The target was a MarR-family DNA-binding transcriptional regulator from Alphaproteobacteria.

Target sequence: MDVLELESFLPYRLYRLADAVSREFSKVYKDRHGLTRPEWRTLSGLGQRGTMTATALGEQSAMHKTKVSRAVAELERRRWLTRTTDENDRRVEHLTLTKAGLAAYREMVPLAKAFERELLAKLSASERAAISDGLAALEGALGKG

Starting minibinder sequence: SMSVDELKFYTFNIFVEVMKERGASPEEIAEIEREFDRFFSGDVPDDDEASARIDNMFRSFFAR

Folding the sequences together gives this model.
């Protein structure tokens, strides 16, 4: 019988864990600033990497150009980012956080760290090390890093 | 490194490929991709009900 036991199938387990952690963390940015996931991913992408094009944001976050555009428009309405036209291609715009946008991102950092601490507090030191090693191994095997 | 959202997206696509290998119709694939995109990349809240809907679509397919 050709049965796939989902509960023990590693890609399923990883999906379920990522989904659970992602949804719990989403409460933090939704409660703090009323952000959607695309808006949070845009804010955090720019906060972490600095200036980016909308295309680069879409590729990093696995979001379609239209959804990136909507998220950028909302952050722009909040005056959290600005657009700068590319010197060599006027159809390309570079997105950069304003002081207010950077402040909003930096405010989120301690909240994200507190979330991580609460999550990991339920685990022993050896369990934390095993998870870290396992994730690093998978990232290496997949060419991610 | 890979974020939790990137991992969720990456593993979701692995499952879509497994569904295709097991004979899922183009309509079935389009439906689950639309639902995932709606909550993953959209403005709609990604809550317990959204999560359950995606999971139920996976489980229903693999139960047959």
């Amino acid at each position: 019988m050709d049965v796939l036991e989902l509960e023990s199938f590693l890609p399923y387990r990883l999906y379920r864990l990522a989904d659970a952690v992602s949804r719990e963390f989403s409460k933090v940015y939704k409660d703090r600033h009323g952000l959607t996931r695309p808006e949070w991913r845009t804010l955090s992408g720019l906060g972490q990497r600095g200036t980016m094009t909308a295309t680069a944001l879409g590729e990093q976050s696995a979001m379609h150009k239209t959804k990136v555009s909507r998220a950028v428009a909302e952050l722009e309405r909040r005056r959290w980012l600005t657009r700068t036209t590319d010197e060599n291609d006027r159809r390309v715009e570079h997105l950069t956080l304003t002081k207010a946008g950077l402040a909003a991102y930096r405010e989120m950092v301690p909240l994200a760290k507190a979330f991580e601490r609460e999550l990991l507090a339920k685990l022993s030191a050896s369990e934390r090390a095993a998870i870290s090693d396992g994730l690093a191994a998978l990232e290496g095997a997949l060419g991610k890093g | 490194s890979m974020s939790v959202d990137e991992l969720k997206f990456y593993t979701f696509n692995i499952f879509v490929e497994v569904m295709k290998e097991r004979g899922a119709s183009p309509e079935e694939i389009a439906e689950i991709e639309r639902e995932f995109d709606r909550f993953f990349s959209g403005d709609v809240p990604d809550d317990d009900e959204a999560s359950a809907r995606i999971d139920n679509m996976f489980r229903s397919f693999f139960a047959r």

All structures and binding outcomes described here were computed, not measured.

The first candidate carried D37R, and predicted affinity fell far below that of the starting design. Asp37, on the binder's second helix, had formed a salt bridge with target Lys67. Arginine probably turned that attraction into repulsion, and the variant could not be placed reliably on the target.

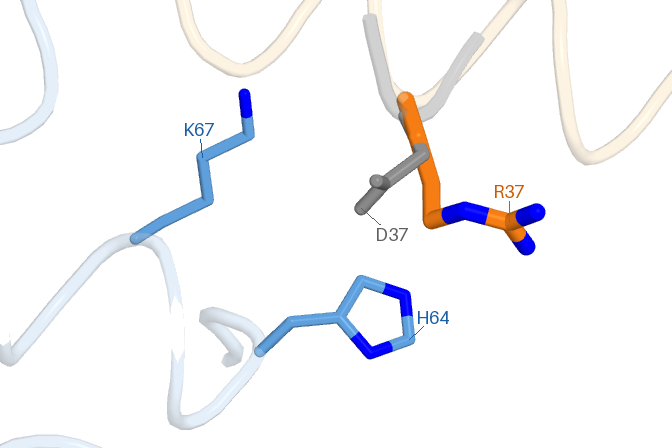
D37R beside target His64 and Lys67, with the old side chain in gray, the new one in orange and target residues in blue. In every panel, a dashed line is a polar contact in that particular model; the description keeps to bonds found in a majority of the models.

R22L and P45W were evaluated together, giving a much looser predicted binder with no dependable pose. Binder Arg22, on the first helix, had paired with target Asp2, while Pro45, in a binder loop, had only grazed target Lys30. The lost charge or the replacement of a rigid proline with a bulky ring could have been responsible.

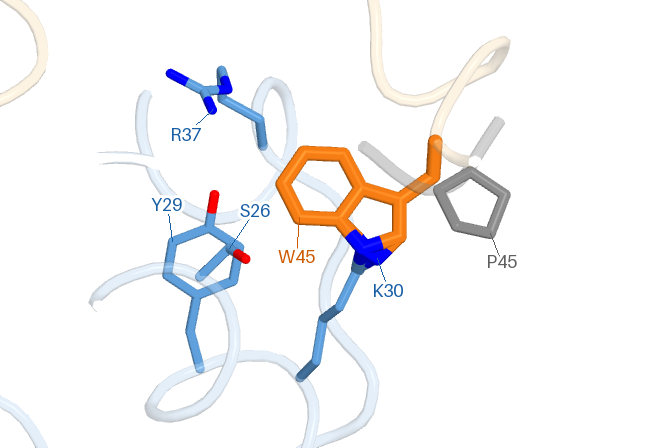
P45W with target Ser26, Tyr29, Lys30 and Arg37.

S51K appeared to compromise predicted binding severely. Ser51, on the binder's third helix, had hydrogen-bonded to target Asp19 and rested against target Arg23. A long, positive side chain may have crowded and repelled that arginine, although the modelled complex was too uncertain to show it.

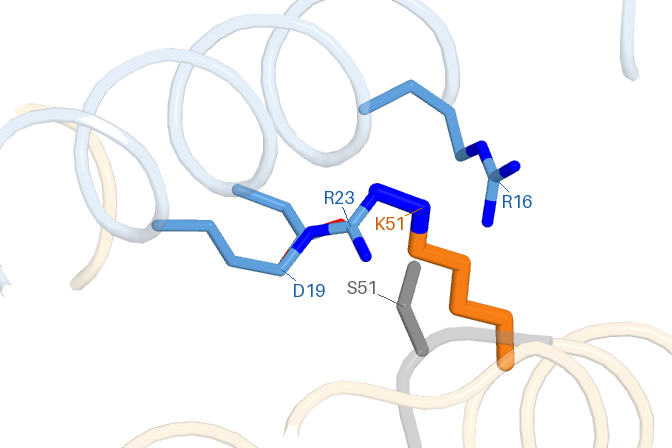
S51K with target Arg16, Asp19 and Arg23.

With T11R, predicted binding went down sharply. Thr11, on the binder's first helix, had lain against target Tyr15, where there was probably too little room for a large charged residue. No convincing pose emerged, and the starting design remained the running best.

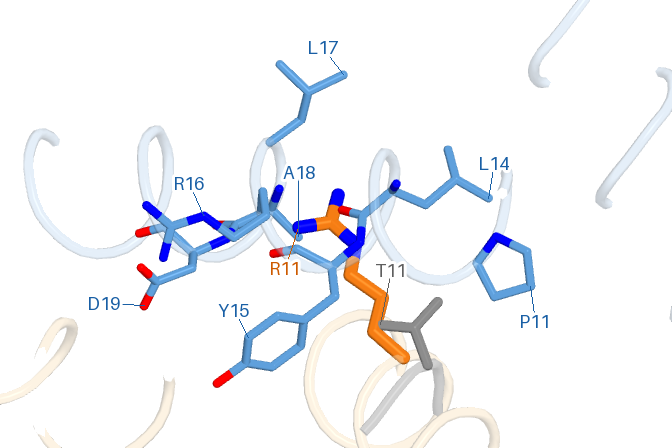
T11R laid onto the earlier design's pose, with target Pro11 and Leu14 through Asp19.

Given F39Y, the binder was predicted to bind more readily. Phe39, on its second helix, had made a backbone hydrogen bond to target Arg37. Tyrosine instead lay against target Asp19 and Arg23 and hydrogen-bonded to Asp19, suggesting that its hydroxyl suited this polar patch. Binder Phe36 also gained contact with target Tyr15. This candidate became the running best.

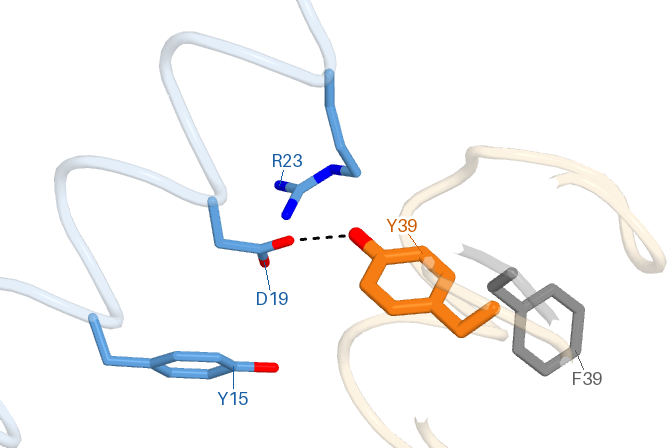
F39Y with target Tyr15, Asp19 and Arg23.

The next candidate added F9E and F15L on the first helix, and predicted affinity increased greatly. Binder Glu9 kept the phenylalanine's contact with target Ala62 and added a salt bridge to target Arg41. Binder Leu15 stayed against target Phe9, Pro11 and Tyr12, exchanging target Leu6 for Tyr15, while binder Val18 reached target Phe9. The new charge pair, a better fit of the smaller hydrophobic residue, or both could have helped. Both swaps were carried forward with F39Y.

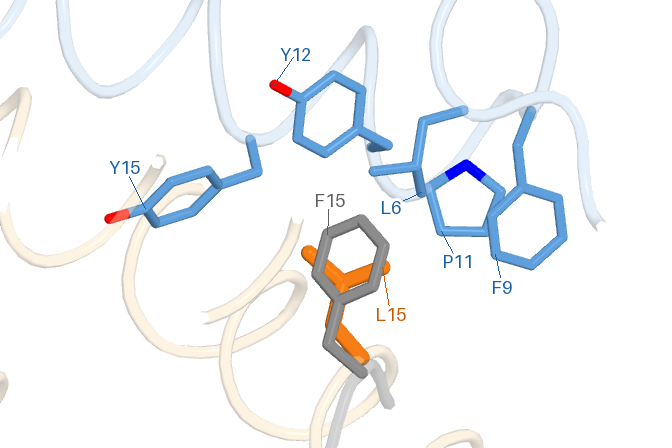
F15L with target Leu6, Phe9, Pro11, Tyr12 and Tyr15.

Evaluating D46Q with R59Y gave a looser predicted binder than the running best. In the binder's loop, Gln46 lost the aspartate's salt bridge to target Arg37 and hydrogen bond to target Ser26. On its third helix, Tyr59 leaned on target Leu6 and Tyr12, but offered target Glu7 only a hydrogen bond where arginine had made a salt bridge. The combined loss of charge pairs may have mattered, as may the bulky ring.

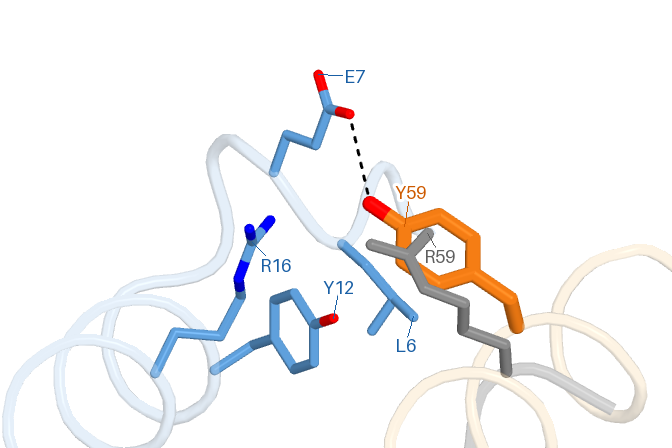
R59Y with target Leu6, Glu7, Tyr12 and Arg16.

D43E with R59K appeared neutral in the predictions and was not kept. Glu43, in the binder's loop, lost the aspartate's salt bridge to target Lys67, and binder Lys59 only brushed target Glu7 and Tyr12, the arginine's partners. Those links seemed dispensable.

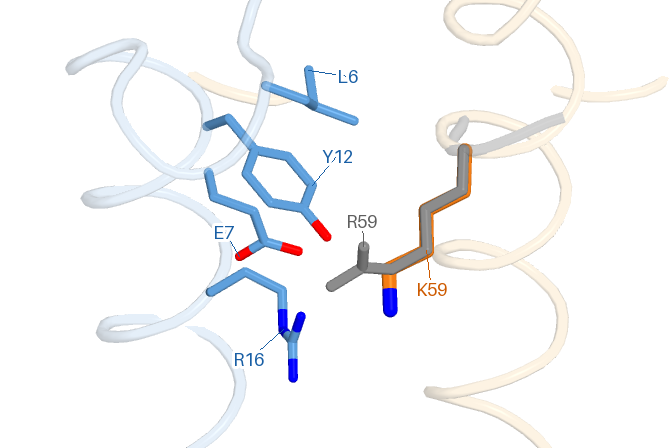
R59K with target Leu6, Glu7, Tyr12 and Arg16.

With D5E and E9D, predicted binding stayed put, as did the running best. On the binder's first helix, Glu5 preserved the hydrogen bond to target Ser22 and salt bridge to target Arg37. The shorter binder Asp9 lost hold of target Arg41 and Ala62, suggesting that the salt bridge from this position was not essential.

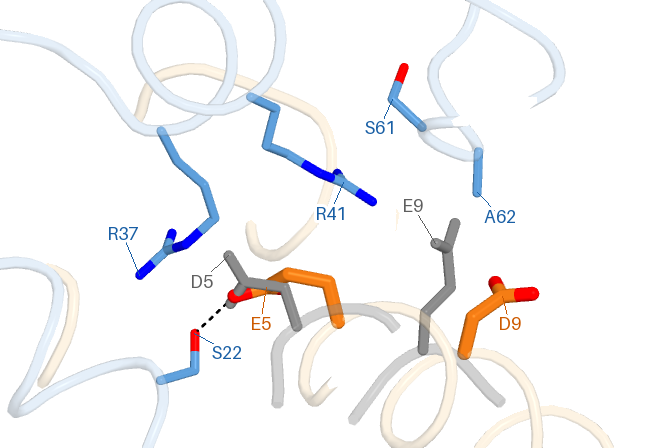
D5E and E9D with target Ser22, Arg37, Arg41, Ser61 and Ala62.

Bearing V4I and T11A, the binder was expected to bind much as before. Its Ile4 met target Ala18, Val21 and Ser22 as valine had, and its Ala11 still touched target Leu14 and Tyr15. Modest size changes apparently preserved the first helix's fit, but neither swap was retained.

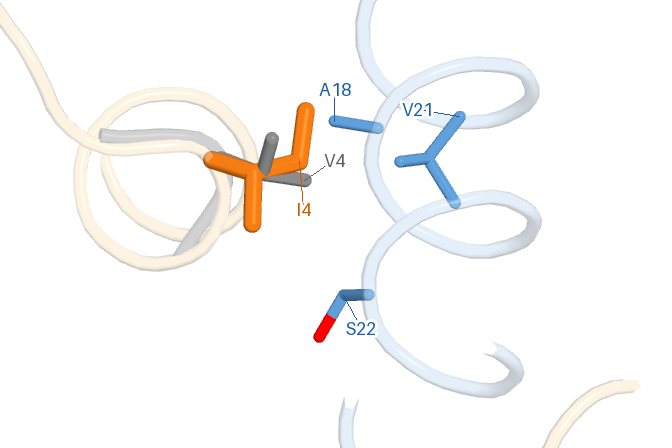
V4I with target Ala18, Val21 and Ser22.

A candidate with D43E alone roughly matched the running best in predicted affinity and was set aside. The salt bridge to target Lys67 again disappeared, perhaps at little cost because binder Asp37 and Ser41 also engaged that lysine.

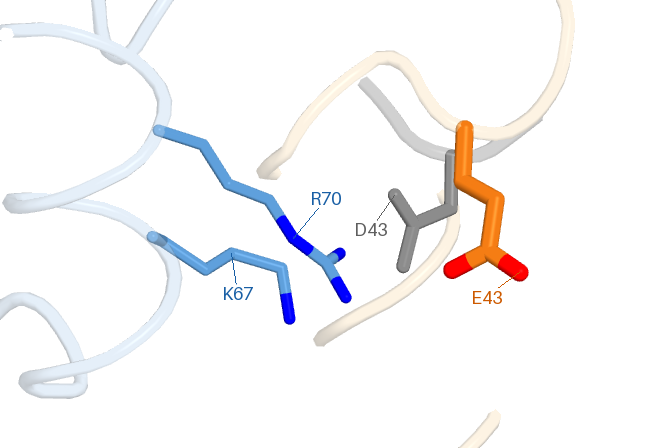
D43E with target Lys67 and Arg70.

Next evaluated were L15F and R59E, which produced a far looser predicted binder with no trustworthy pose. The first swap restored phenylalanine where leucine had fitted against target Phe9, Pro11, Tyr12 and Tyr15. The second put an acid where arginine had paired with target Glu7. Earlier designs had docked with binder Phe15, so charge repulsion plausibly contributed, but the effects could not be separated.

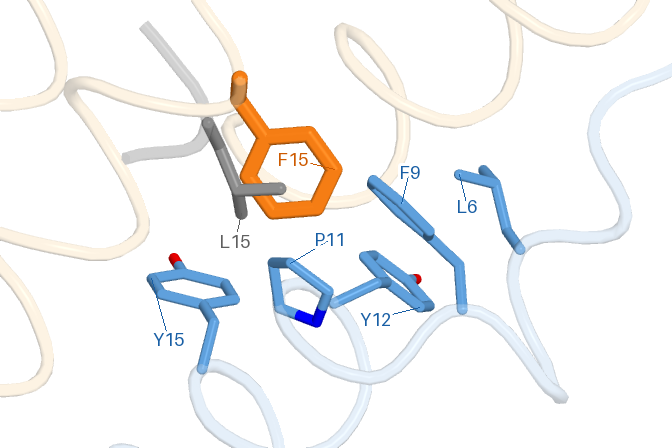
L15F with target Leu6, Phe9, Pro11, Tyr12 and Tyr15.

S41M with F58V appeared neutral for modelled binding and was not carried forward. On the binder's second helix, Met41 traded serine's hydrogen bond to target Lys67 for broader contact across target Pro38, Lys67 and Arg70. On the third, Val58 touched target Tyr12 instead of Tyr15. Binder Asp46 also lost its links to target Ser26 and Arg37, so gains and losses may have balanced.

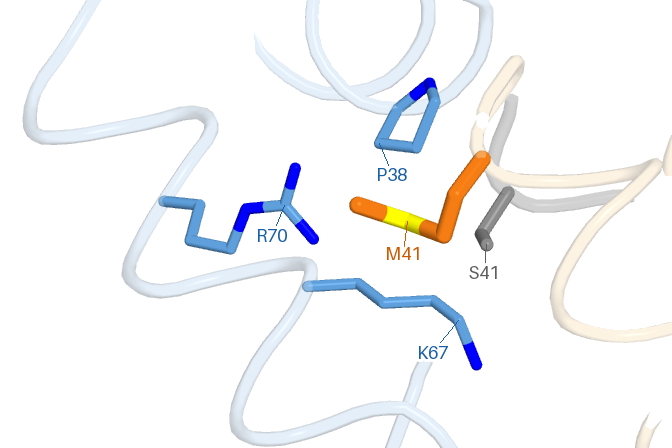
S41M with target Pro38, Lys67 and Arg70.

With D5P, predicted binding held about level, leaving the running best unchanged. Proline gave up the aspartate's contacts with target Ser22, Arg37 and Arg41. Its position near the start of the helix, where proline is least disruptive, may have helped, as may a new backbone hydrogen bond between binder Phe40 and target Arg41.

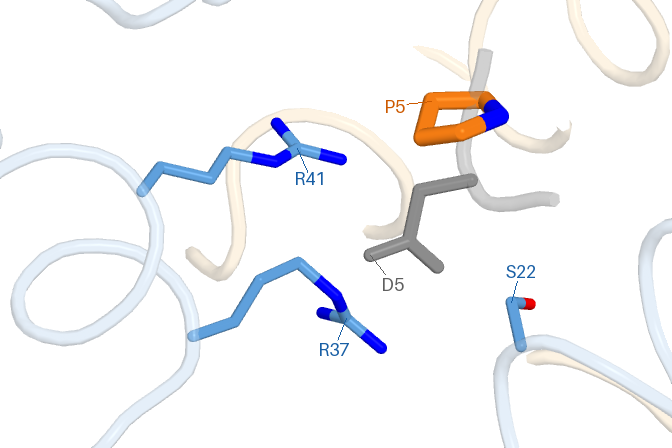
D5P with target Ser22, Arg37 and Arg41.

Given K8Y and S41I, the binder was predicted to bind about as readily as before. Its Tyr8 still covered target Tyr15, Ala18 and Asp19, shedding both lysine's salt bridge to Asp19 and its like-charge approach to target Arg37, changes that possibly cancelled. Binder Ile41 lay against target Pro38 and Lys67 without serine's hydrogen bond. Neither swap was kept.

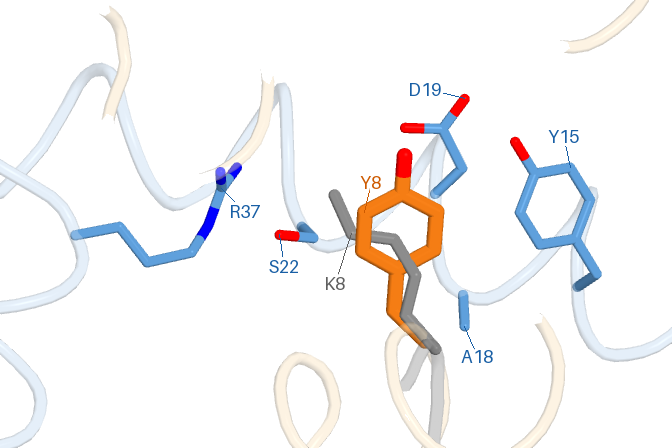
K8Y with target Tyr15, Ala18, Asp19, Ser22 and Arg37.

The T11N candidate approximately matched the running best in computed affinity and was not adopted. Binder Asn11 kept threonine's contacts with target Leu14 and Tyr15 and also reached target Pro11. Alongside alanine and arginine, this suggested that the site accepted compact residues, polar or not.

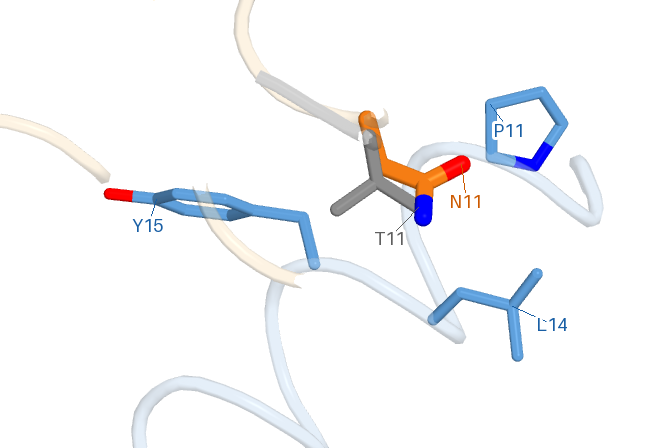
T11N with target Pro11, Leu14 and Tyr15.

I54R with R59V appeared to leave predicted binding about the same. Ile54, on the binder's third helix, had scarcely met target Tyr15. Arginine hydrogen-bonded to it and paired with target Asp19, but sat near the like charge of target Arg23. Meanwhile, binder Tyr39 lost its contacts with target Asp19 and Arg23, and binder Val59 lacked arginine's polar links to target Glu7 and Tyr12. The new contacts may only have offset those lost.

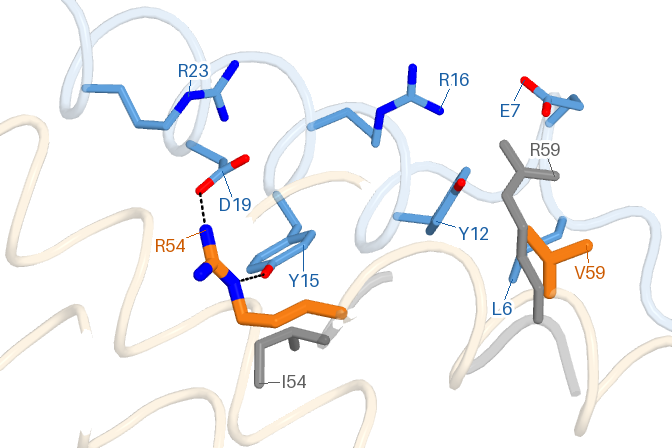
I54R and R59V with target Leu6, Glu7, Tyr12, Tyr15, Arg16, Asp19 and Arg23.

The best design overall carried F9E, F15L and F39Y, and was predicted to bind far better than the start, with a confidently modelled interface.

Final sequence: SMSVDELKEYTFNILVEVMKERGASPEEIAEIEREFDRYFSGDVPDDDEASARIDNMFRSFFAR

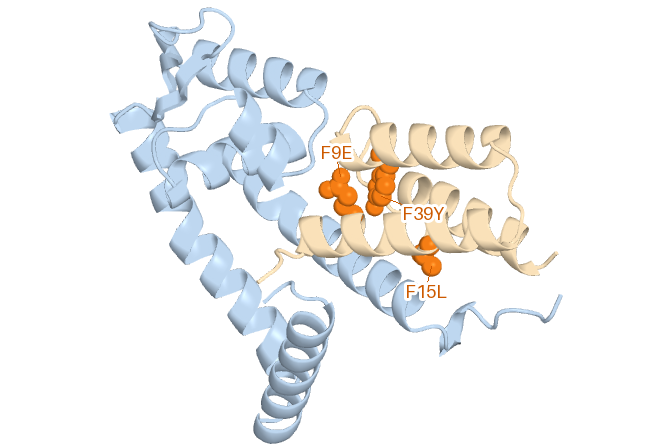
The final complex, with the target in pale blue, the binder in pale orange and side chains that differ from the start as orange spheres.

The predictions favored a largely hydrophobic first helix along target Phe9, Pro11, Tyr12, Tyr15 and Ala18. On the binder, that meant valine or isoleucine at position 4, a compact residue at 11 and leucine at 15, although leucine's benefit was never separated from that of Glu9. At target Asp19 and Arg23, they favored binder Tyr39 and a small, hydrogen-bonding Ser51. The best design also kept binder Asp37 opposite target Lys67, and binder Arg22 near target Asp2.

Binder positions 5, 8, 9, 41, 43, 54 and 58 tolerated the swaps tried on the best design without predicted gain, and position 59 accepted lysine or valine in paired swaps. The predictions argued most clearly against long, positive side chains at 11, 37 and 51. They also disfavored R22L with P45W, L15F with R59E and, less severely, D46Q with R59Y, without singling out either member of each pair.